The target is an HPt domain-containing protein, and the sequence shown may be just one domain of it.

Target sequence: MTDKPHLDEEALAELQDVMEDEFEVLIQTYLADSRTRLDSLRQNLEAGDADAFAKTAHSFKGSCINIGAPCLGALCMEAEQAGKAGNLDEAEPIVEAIEVEFSEVTTRLKSFGEST

The binder is a 93-residue minibinder that starts as: NEVEKKLKEFKKFARNIFREISKLLDAAKNDEELKQFLRQPLLNFLSEINKFLREYKKAPEDDKIKVLEKYKKKLKEFFEDYLKELKEDLKNQ

Folding the sequences together gives this model.
């Protein structure tokens, strides 16, 4: 399952070419938005709100794909599927995996911006 | 050449849109509800840039200007719709 790369570096390089000086701001915007969505996933899980959980996971998946974070995107898809099934009992490990992968993505995105 | 000129113009246009929305985010300071409202268009904007990149790379050289014009129009409409929706939200408060 987790054989997807943490970052799609070819896609990121193309975005950097378009955005130039604005690329770092784009990365910071993605990271801030993602932290908010992760907090919402946790809150939705604690409230038992499977519909909100699935919707939050769906939009988080979309932003991960758009920035070039396929591993995190796949985890968000698992969360979305759990929410759609109303199966929040098994969502806790998925959210924990998302938290770990988001930390990895954060580190790698910050390093990508510095090294290019 | 004309393709290179149009590509540079497109990139500058895209960066200017992003910069304008970023200024709104900076002005929102600690208002997280407003920030979340403003962030969603930036991420949708990113989706359109990815579609552009995919289509531009596939296009034959003779079609590249059409792709650039298509996506410049899409980004212009995106930003105009965003500003219209923001203006409507402010009127309803």
């Amino acid at each position: 399952m987790t054989d997807k790369p943490h970052l799609d570096e070819e896609a990121l390089a193309e975005l950097q070419d378009v955005m130039e000086d604005e690329f770092e701001v784009l990365i910071q915007t993605y990271l801030a938005d993602s932290r908010t969505r992760l907090d919402s996933l946790r809150q939705n899980l604690e409230a038992g709100d499977a519909d909100a959980f699935a919707k939050t996971a769906h939009s988080f998946k979309g932003s991960c794909i758009n920035i070039g974070a396929p591993c995190l995107g796949a985890l968000c898809m698992e969360a979305e599927q759990a929410g759609k099934a109303g199966n929040l009992d098994e969502a806790e490990p998925i959210v924990e995996a998302i938290e770990v992968e988001f930390s990895e993505v954060t580190t790698r995105l910050k390093s990508f911006g510095e090294s290019t | 050449n004309e393709v290179e000129k149009k590509l540079k113009e497109f990139k500058k246009f895209a960066r200017n849109i992003f910069r304008e929305i970023s200024k709104l985010l900076d002005a929102a300071k600690n208002d997280e509800e407003l920030k979340q409202f403003l962030r969603q268009p930036l991420l949708n904007f990113l989706s359109e840039i990815n579609k552009f990149l995919r289509e531009y790379k596939k296009a034959p050289e003779d079609d590249k200007i059409k792709v650039l014009e298509k996506y410049k129009k899409k980004l212009k409409e995106f930003f105009e719709d965003y500003l219209k929706e923001l203006k409507e939200d402010l009127k309803n408060q």

The site is almost entirely helical. It combines the target's nonpolar Leu15, Val18, Met19, Val25, Leu26 and Ile67 with acidic residues such as Glu14, Asp17, Glu20, Glu22 and Asp33, and polar ones such as Ser63 and Asn66. The binder faces it with helices 1 and 2. All structures and outcomes here are computed rather than measured, with each substitution's effect inferred from a predicted interface.

Problem. True or false: compared with the starting design, S47A changes predicted binding very little.

Solution. True. The binder's Ser47, in helix 2, only grazes the target's Asn66, and alanine does the same, so the hydroxyl seems to contribute little. The starting design remains the best design so far.

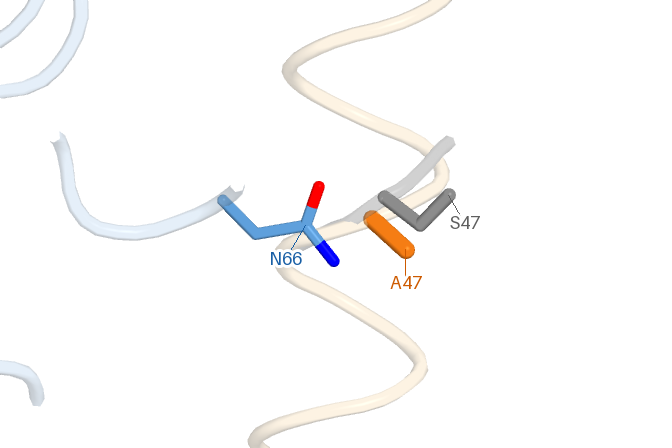
S47A beside the target's Asn66, with the old side chain gray, the new one orange and target residues blue. Throughout, dashed lines are the polar contacts of just the one model drawn; some don't hold up in repeat predictions, and the text doesn't count them.

Problem. Going by the prediction, would you keep the S47H variant or drop it?

Solution. Either way; predicted binding doesn't shift, and serine stays. Histidine turns the faint contact with the target's Asn66 into a hydrogen bond. Such a bond may gain little if it merely replaces one to water.

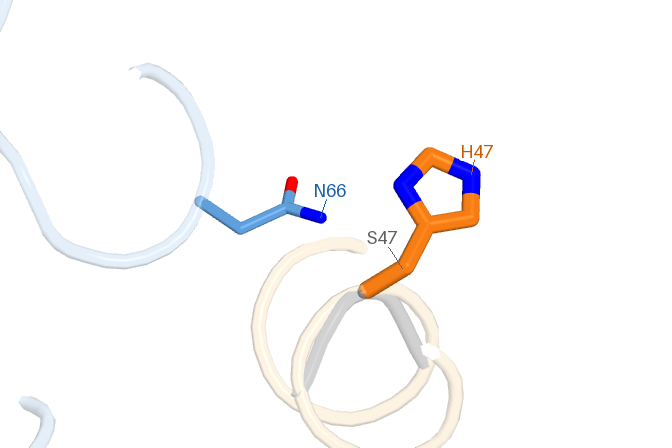
S47H with the target's Asn66.

Problem. Where does Q36M stand in predicted binding relative to the best design so far?

Solution. Level with it, so it is set aside. In helix 2, the binder's Gln36 hydrogen-bonds to the target's Asp33 and rests against Thr36. Methionine keeps the Thr36 contact but cannot donate the bond, which appears dispensable.

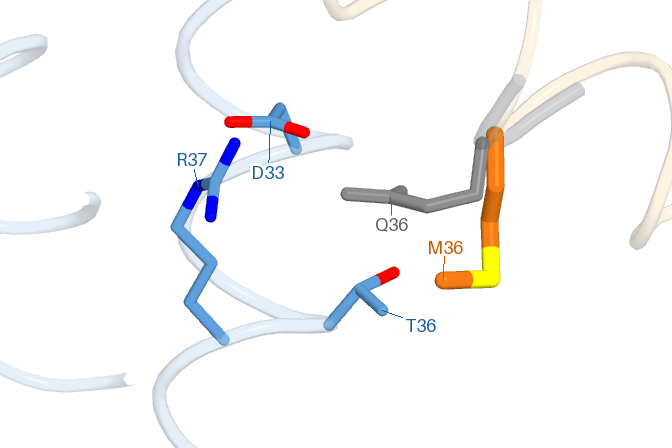
Q36M with the target's Asp33, Thr36 and Arg37.

Problem. Is L43M predicted to strengthen or weaken binding?

Solution. It is predicted to strengthen it, and this variant becomes the best design so far. The binder's Leu43, in helix 2, lies against the target's Asp33 and Ser63, while methionine retains only Ser63. The contacts do not explain the gain, though a flexible, unbranched chain may fit these polar surroundings more easily.

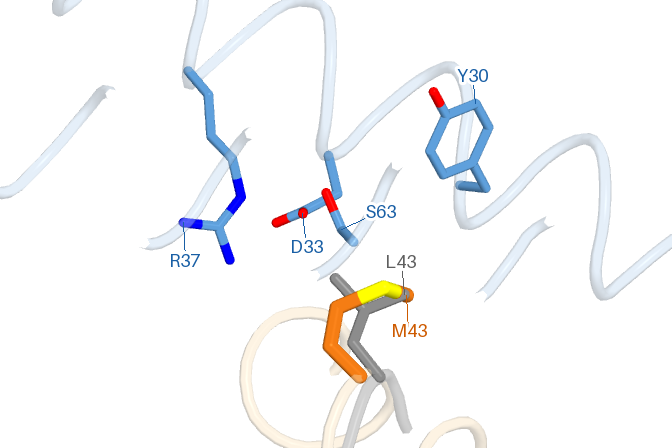
L43M with the target's Tyr30, Asp33, Arg37 and Ser63.

Problem. What is the likely effect of L53I?

Solution. Likely no real change, so leucine stays. The binder's Leu53, in helix 2, leans on the target's Glu14. Isoleucine also reaches Val18, and the binder's Met43 picks up the target's Tyr30, but the extra contact brings no predicted benefit.

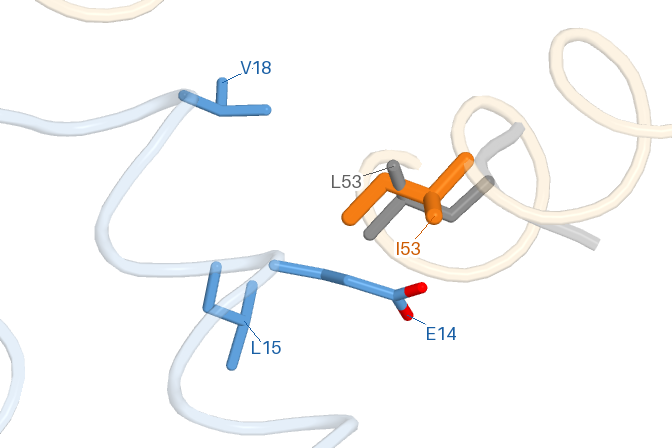
L53I with the target's Glu14, Leu15 and Val18.

Problem. True or false: S47T leaves predicted binding close to that of the best design so far.

Solution. True, and it is not carried forward. Threonine hydrogen-bonds to the target's Asn66, which serine only brushes. As with histidine, the bond makes no appreciable difference.

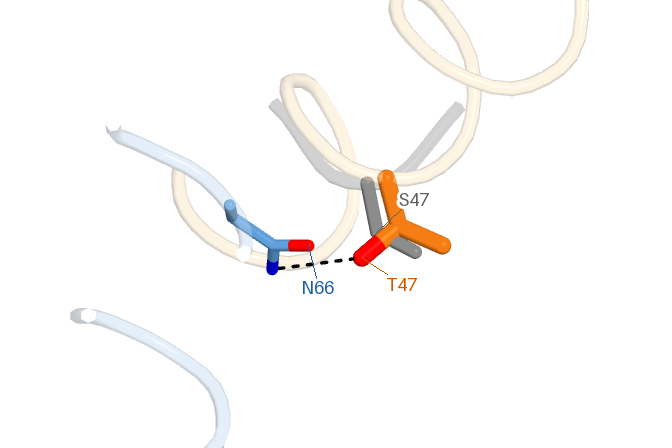
S47T with the target's Asn66.

Problem. On predicted binding, would you keep K11Y or drop it?

Solution. Either would do; predicted binding holds steady, and lysine is retained. In helix 1, the binder's Lys11 forms a salt bridge with the target's Asp17 and lies against Val18. Tyrosine gives up the bridge but keeps Val18, which the binder's Leu53 now touches too. The bridge seems unnecessary.

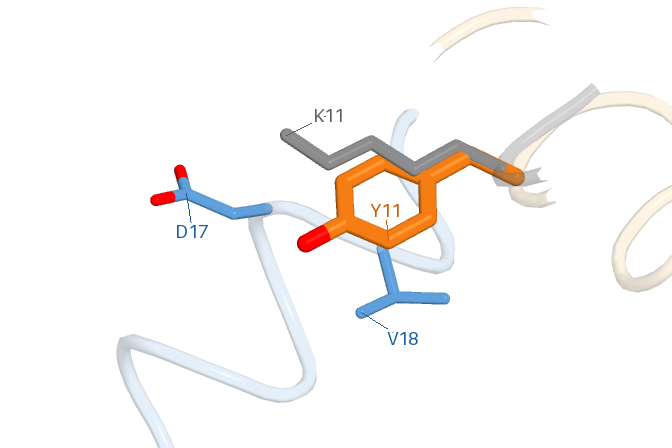
K11Y with the target's Asp17 and Val18.

Problem. Where does L46F stand in predicted binding against the best design so far?

Solution. Behind it, so it is dropped. The binder's Leu46, in helix 2, nestles against the target's Leu26 and Asn66. Phenylalanine keeps only Leu26, and the binder's Met43 loses the target's Ser63. The rigid ring is probably too bulky for this space and may unsettle its neighbors.

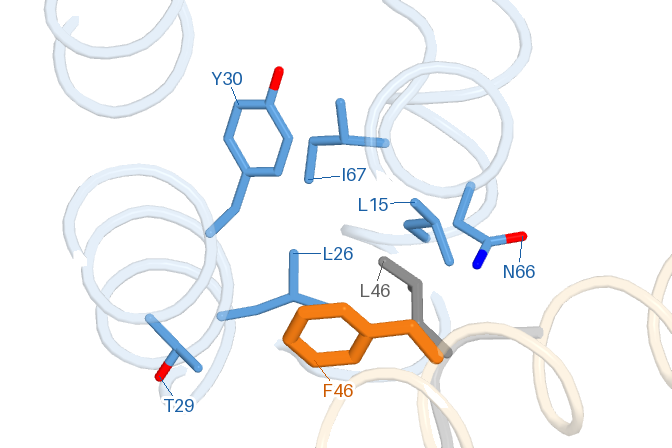
L46F with the target's Leu15, Leu26, Thr29, Tyr30, Asn66 and Ile67.

Problem. Is R19S expected to strengthen or weaken binding?

Solution. Neither; predicted binding stays about the same, and arginine remains. The binder's Arg19, in helix 1, lies along the target's Glu22 and forms a salt bridge with it, whereas serine scarcely reaches it. The cost of shedding water from both charges may offset their attraction.

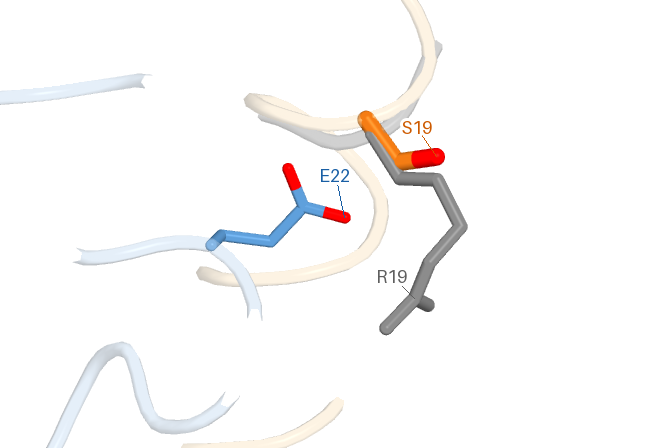
R19S with the target's Glu22.

Problem. What is the likely effect of N50V?

Solution. Likely a gain in binding, making this the best design so far. In helix 2, the binder's Asn50 hydrogen-bonds to the backbone of the target's Asn66, while valine makes a packing contact with that residue. The binder's Met43 also leaves the target's Ser63 for Thr29, Tyr30 and Asp33. A compact nonpolar group may seat the helix better than the hydrogen bond does.

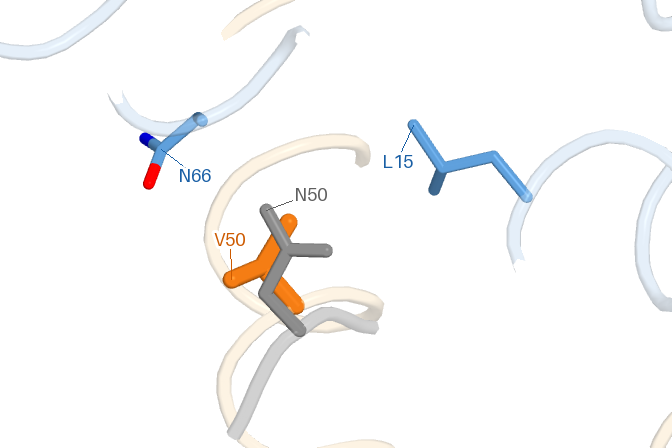
N50V with the target's Leu15 and Asn66.

Problem. True or false: with the binder's Met43 and Val50 in place, S47A changes predicted binding very little.

Solution. True, so serine stays. Both side chains barely reach the target's Asn66, and the nearby substitutions do not appear to make this position more sensitive.

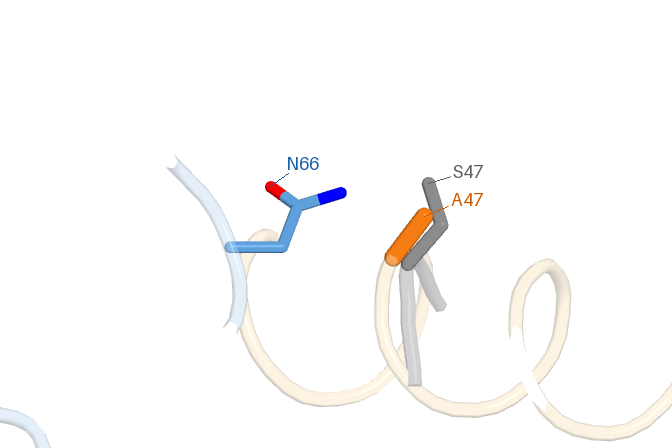
S47A with the target's Asn66.

Problem. Judging by the prediction, would you keep I49T or drop it?

Solution. Either way; predicted binding doesn't move, and isoleucine is kept. The binder's Ile49, in helix 2, now only skims the target's Leu15 and Val18, as does threonine, while in the variant the binder's Leu53 gains contact with Leu15. So light a touch probably leaves room for a smaller, more polar residue.

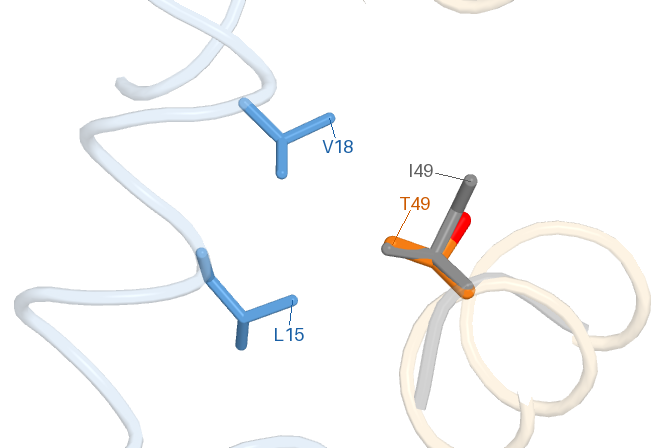
I49T with the target's Leu15 and Val18.

Problem. Where does S22I fall in predicted binding relative to the best design so far?

Solution. Level with it, so it is not adopted. The binder's Ser22, in helix 1, hardly meets the target's Glu22 and Val25. Isoleucine settles against Val25, a natural nonpolar partner, and the binder's Met43 regains the target's Ser63. However, the binder's Gln36 loses its hold on the target's Asp33 and Thr36, so gains and losses may cancel.

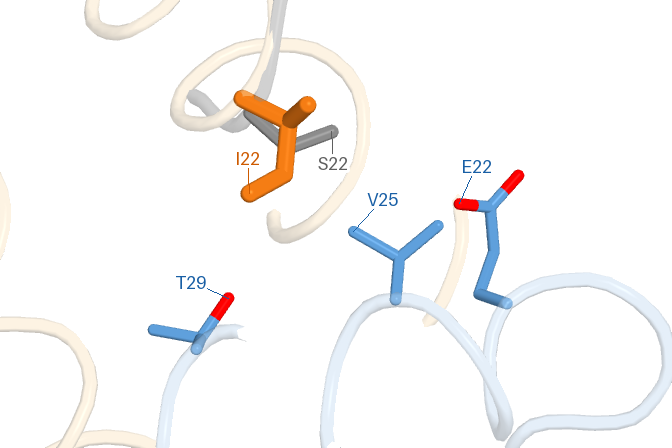
S22I with the target's Glu22, Val25 and Thr29.

Problem. Is L46N predicted to strengthen or weaken binding?

Solution. Neither; predicted binding is about the same, and leucine stays. In the best design so far, the binder's Leu46 touches the target's Leu15, Leu26, Asn66 and Ile67. Asparagine keeps Leu26 and hydrogen-bonds to the backbone of Asn66. The binder's Ser47 also bonds to Asn66 and its Ile49 meets Leu15, perhaps compensating for the lost packing. Taken with L46F, this suggests that size matters more here than polarity.

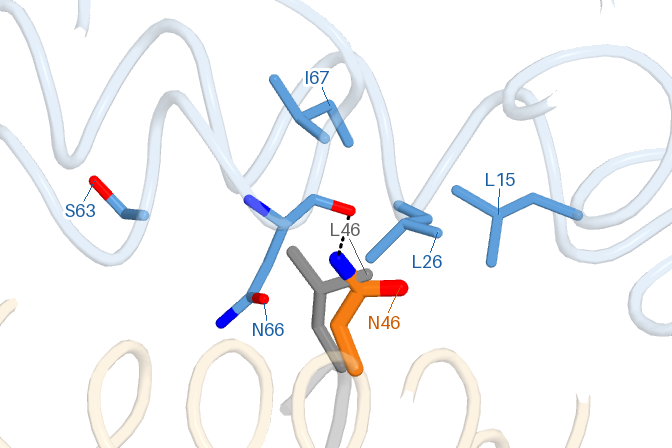
L46N with the target's Leu15, Leu26, Ser63, Asn66 and Ile67.

Problem. What is the likely effect of K57H?

Solution. Likely no real change, so lysine is kept. In helix 2, the binder's Lys57 forms salt bridges with the target's Glu10 and Glu14. Histidine loses the bridges but still lies against Glu14 and hydrogen-bonds to it, which seems to be enough.

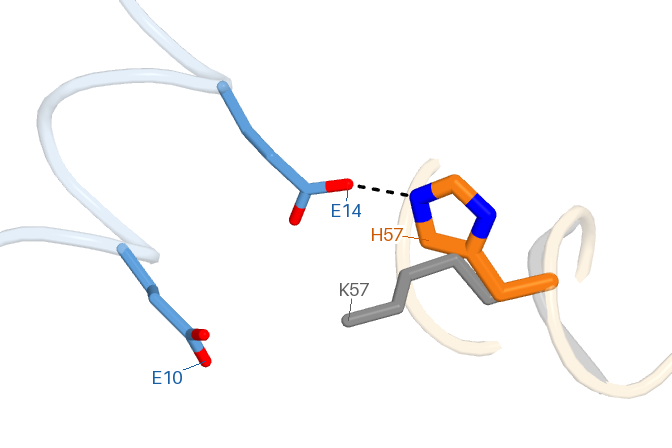
K57H with the target's Glu10 and Glu14.

Problem. True or false: E32D makes very little difference to predicted binding.

Solution. True, and glutamate remains. Neither acidic side chain at this helix 2 position has a lasting contact with the target. The binder's Gln36 loses its hydrogen bonds to the target's Asp33 and Thr36, again suggesting that they are dispensable.

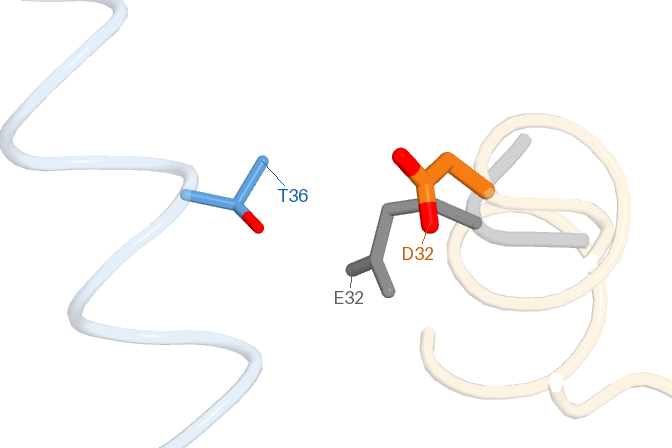
E32D with the target's Thr36.

Problem. Going by predicted binding, would you keep K11E or drop it?

Solution. Either way; predicted binding doesn't shift, and lysine stays. Glutamate forfeits the salt bridge to the target's Asp17 but still rests on Val18, and the binder's Lys57 loses its bridge to the target's Glu10. Since even a charge reversal is tolerated, position 11 seems not to depend on charge.

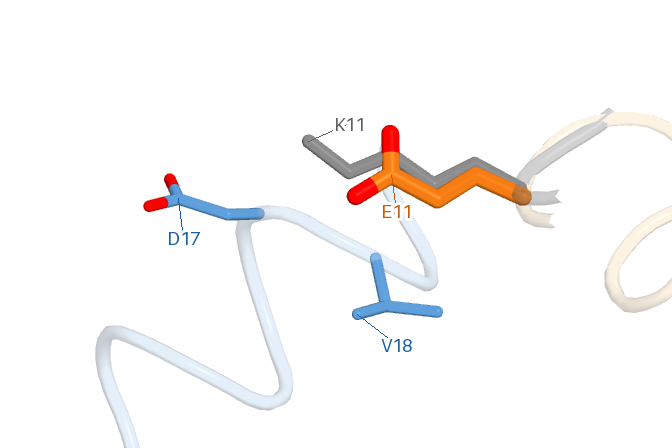
K11E with the target's Asp17 and Val18.

The best design overall carries L43M and N50V. It is predicted to bind far better than the starting design, and its interface is modelled with confidence.

Final sequence: NEVEKKLKEFKKFARNIFREISKLLDAAKNDEELKQFLRQPLMNFLSEIVKFLREYKKAPEDDKIKVLEKYKKKLKEFFEDYLKELKEDLKNQ

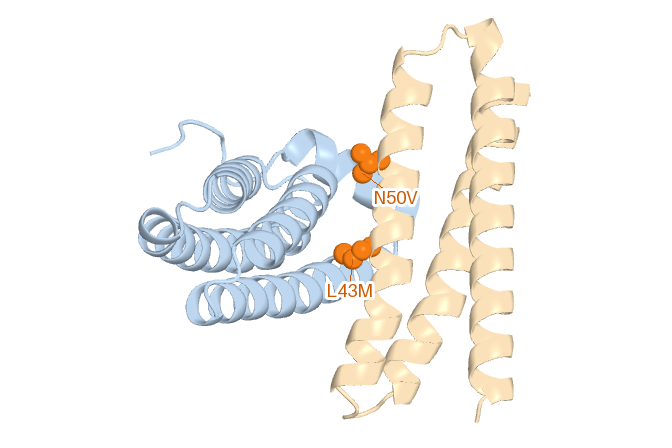
The final complex, with the target pale blue, the binder pale orange and the side chains that differ from the start as orange spheres.

The predictions favor a close fit along the binder's helix 2. They prefer flexible methionine at position 43, against the target's Thr29, Tyr30 and Asp33, and compact, nonpolar valine at position 50, against the target's Asn66. Between them, position 46 suits a medium-sized side chain, either leucine or asparagine. A bulky aromatic ring there is the thing to avoid.

Other binder residues complete the modelled interface but are never varied, so their requirements are unknown. Phe18 and Phe45 cover the target's Met19, with Phe18 also reaching Val25 and Leu26. The binder's Arg15 pairs with the target's Glu20 and the backbone of Val18, and its Arg39 and Leu42 lie against the target's Thr29.

The predictions are largely indifferent to the salt bridges from binder positions 11, 19 and 57, each altered separately, to hydrogen bonds from positions 36 and 47, and to the substitutions tried at 22, 32, 49 and 53. They favor refining side-chain shape at positions 43, 46 and 50 over adding polar contacts around them.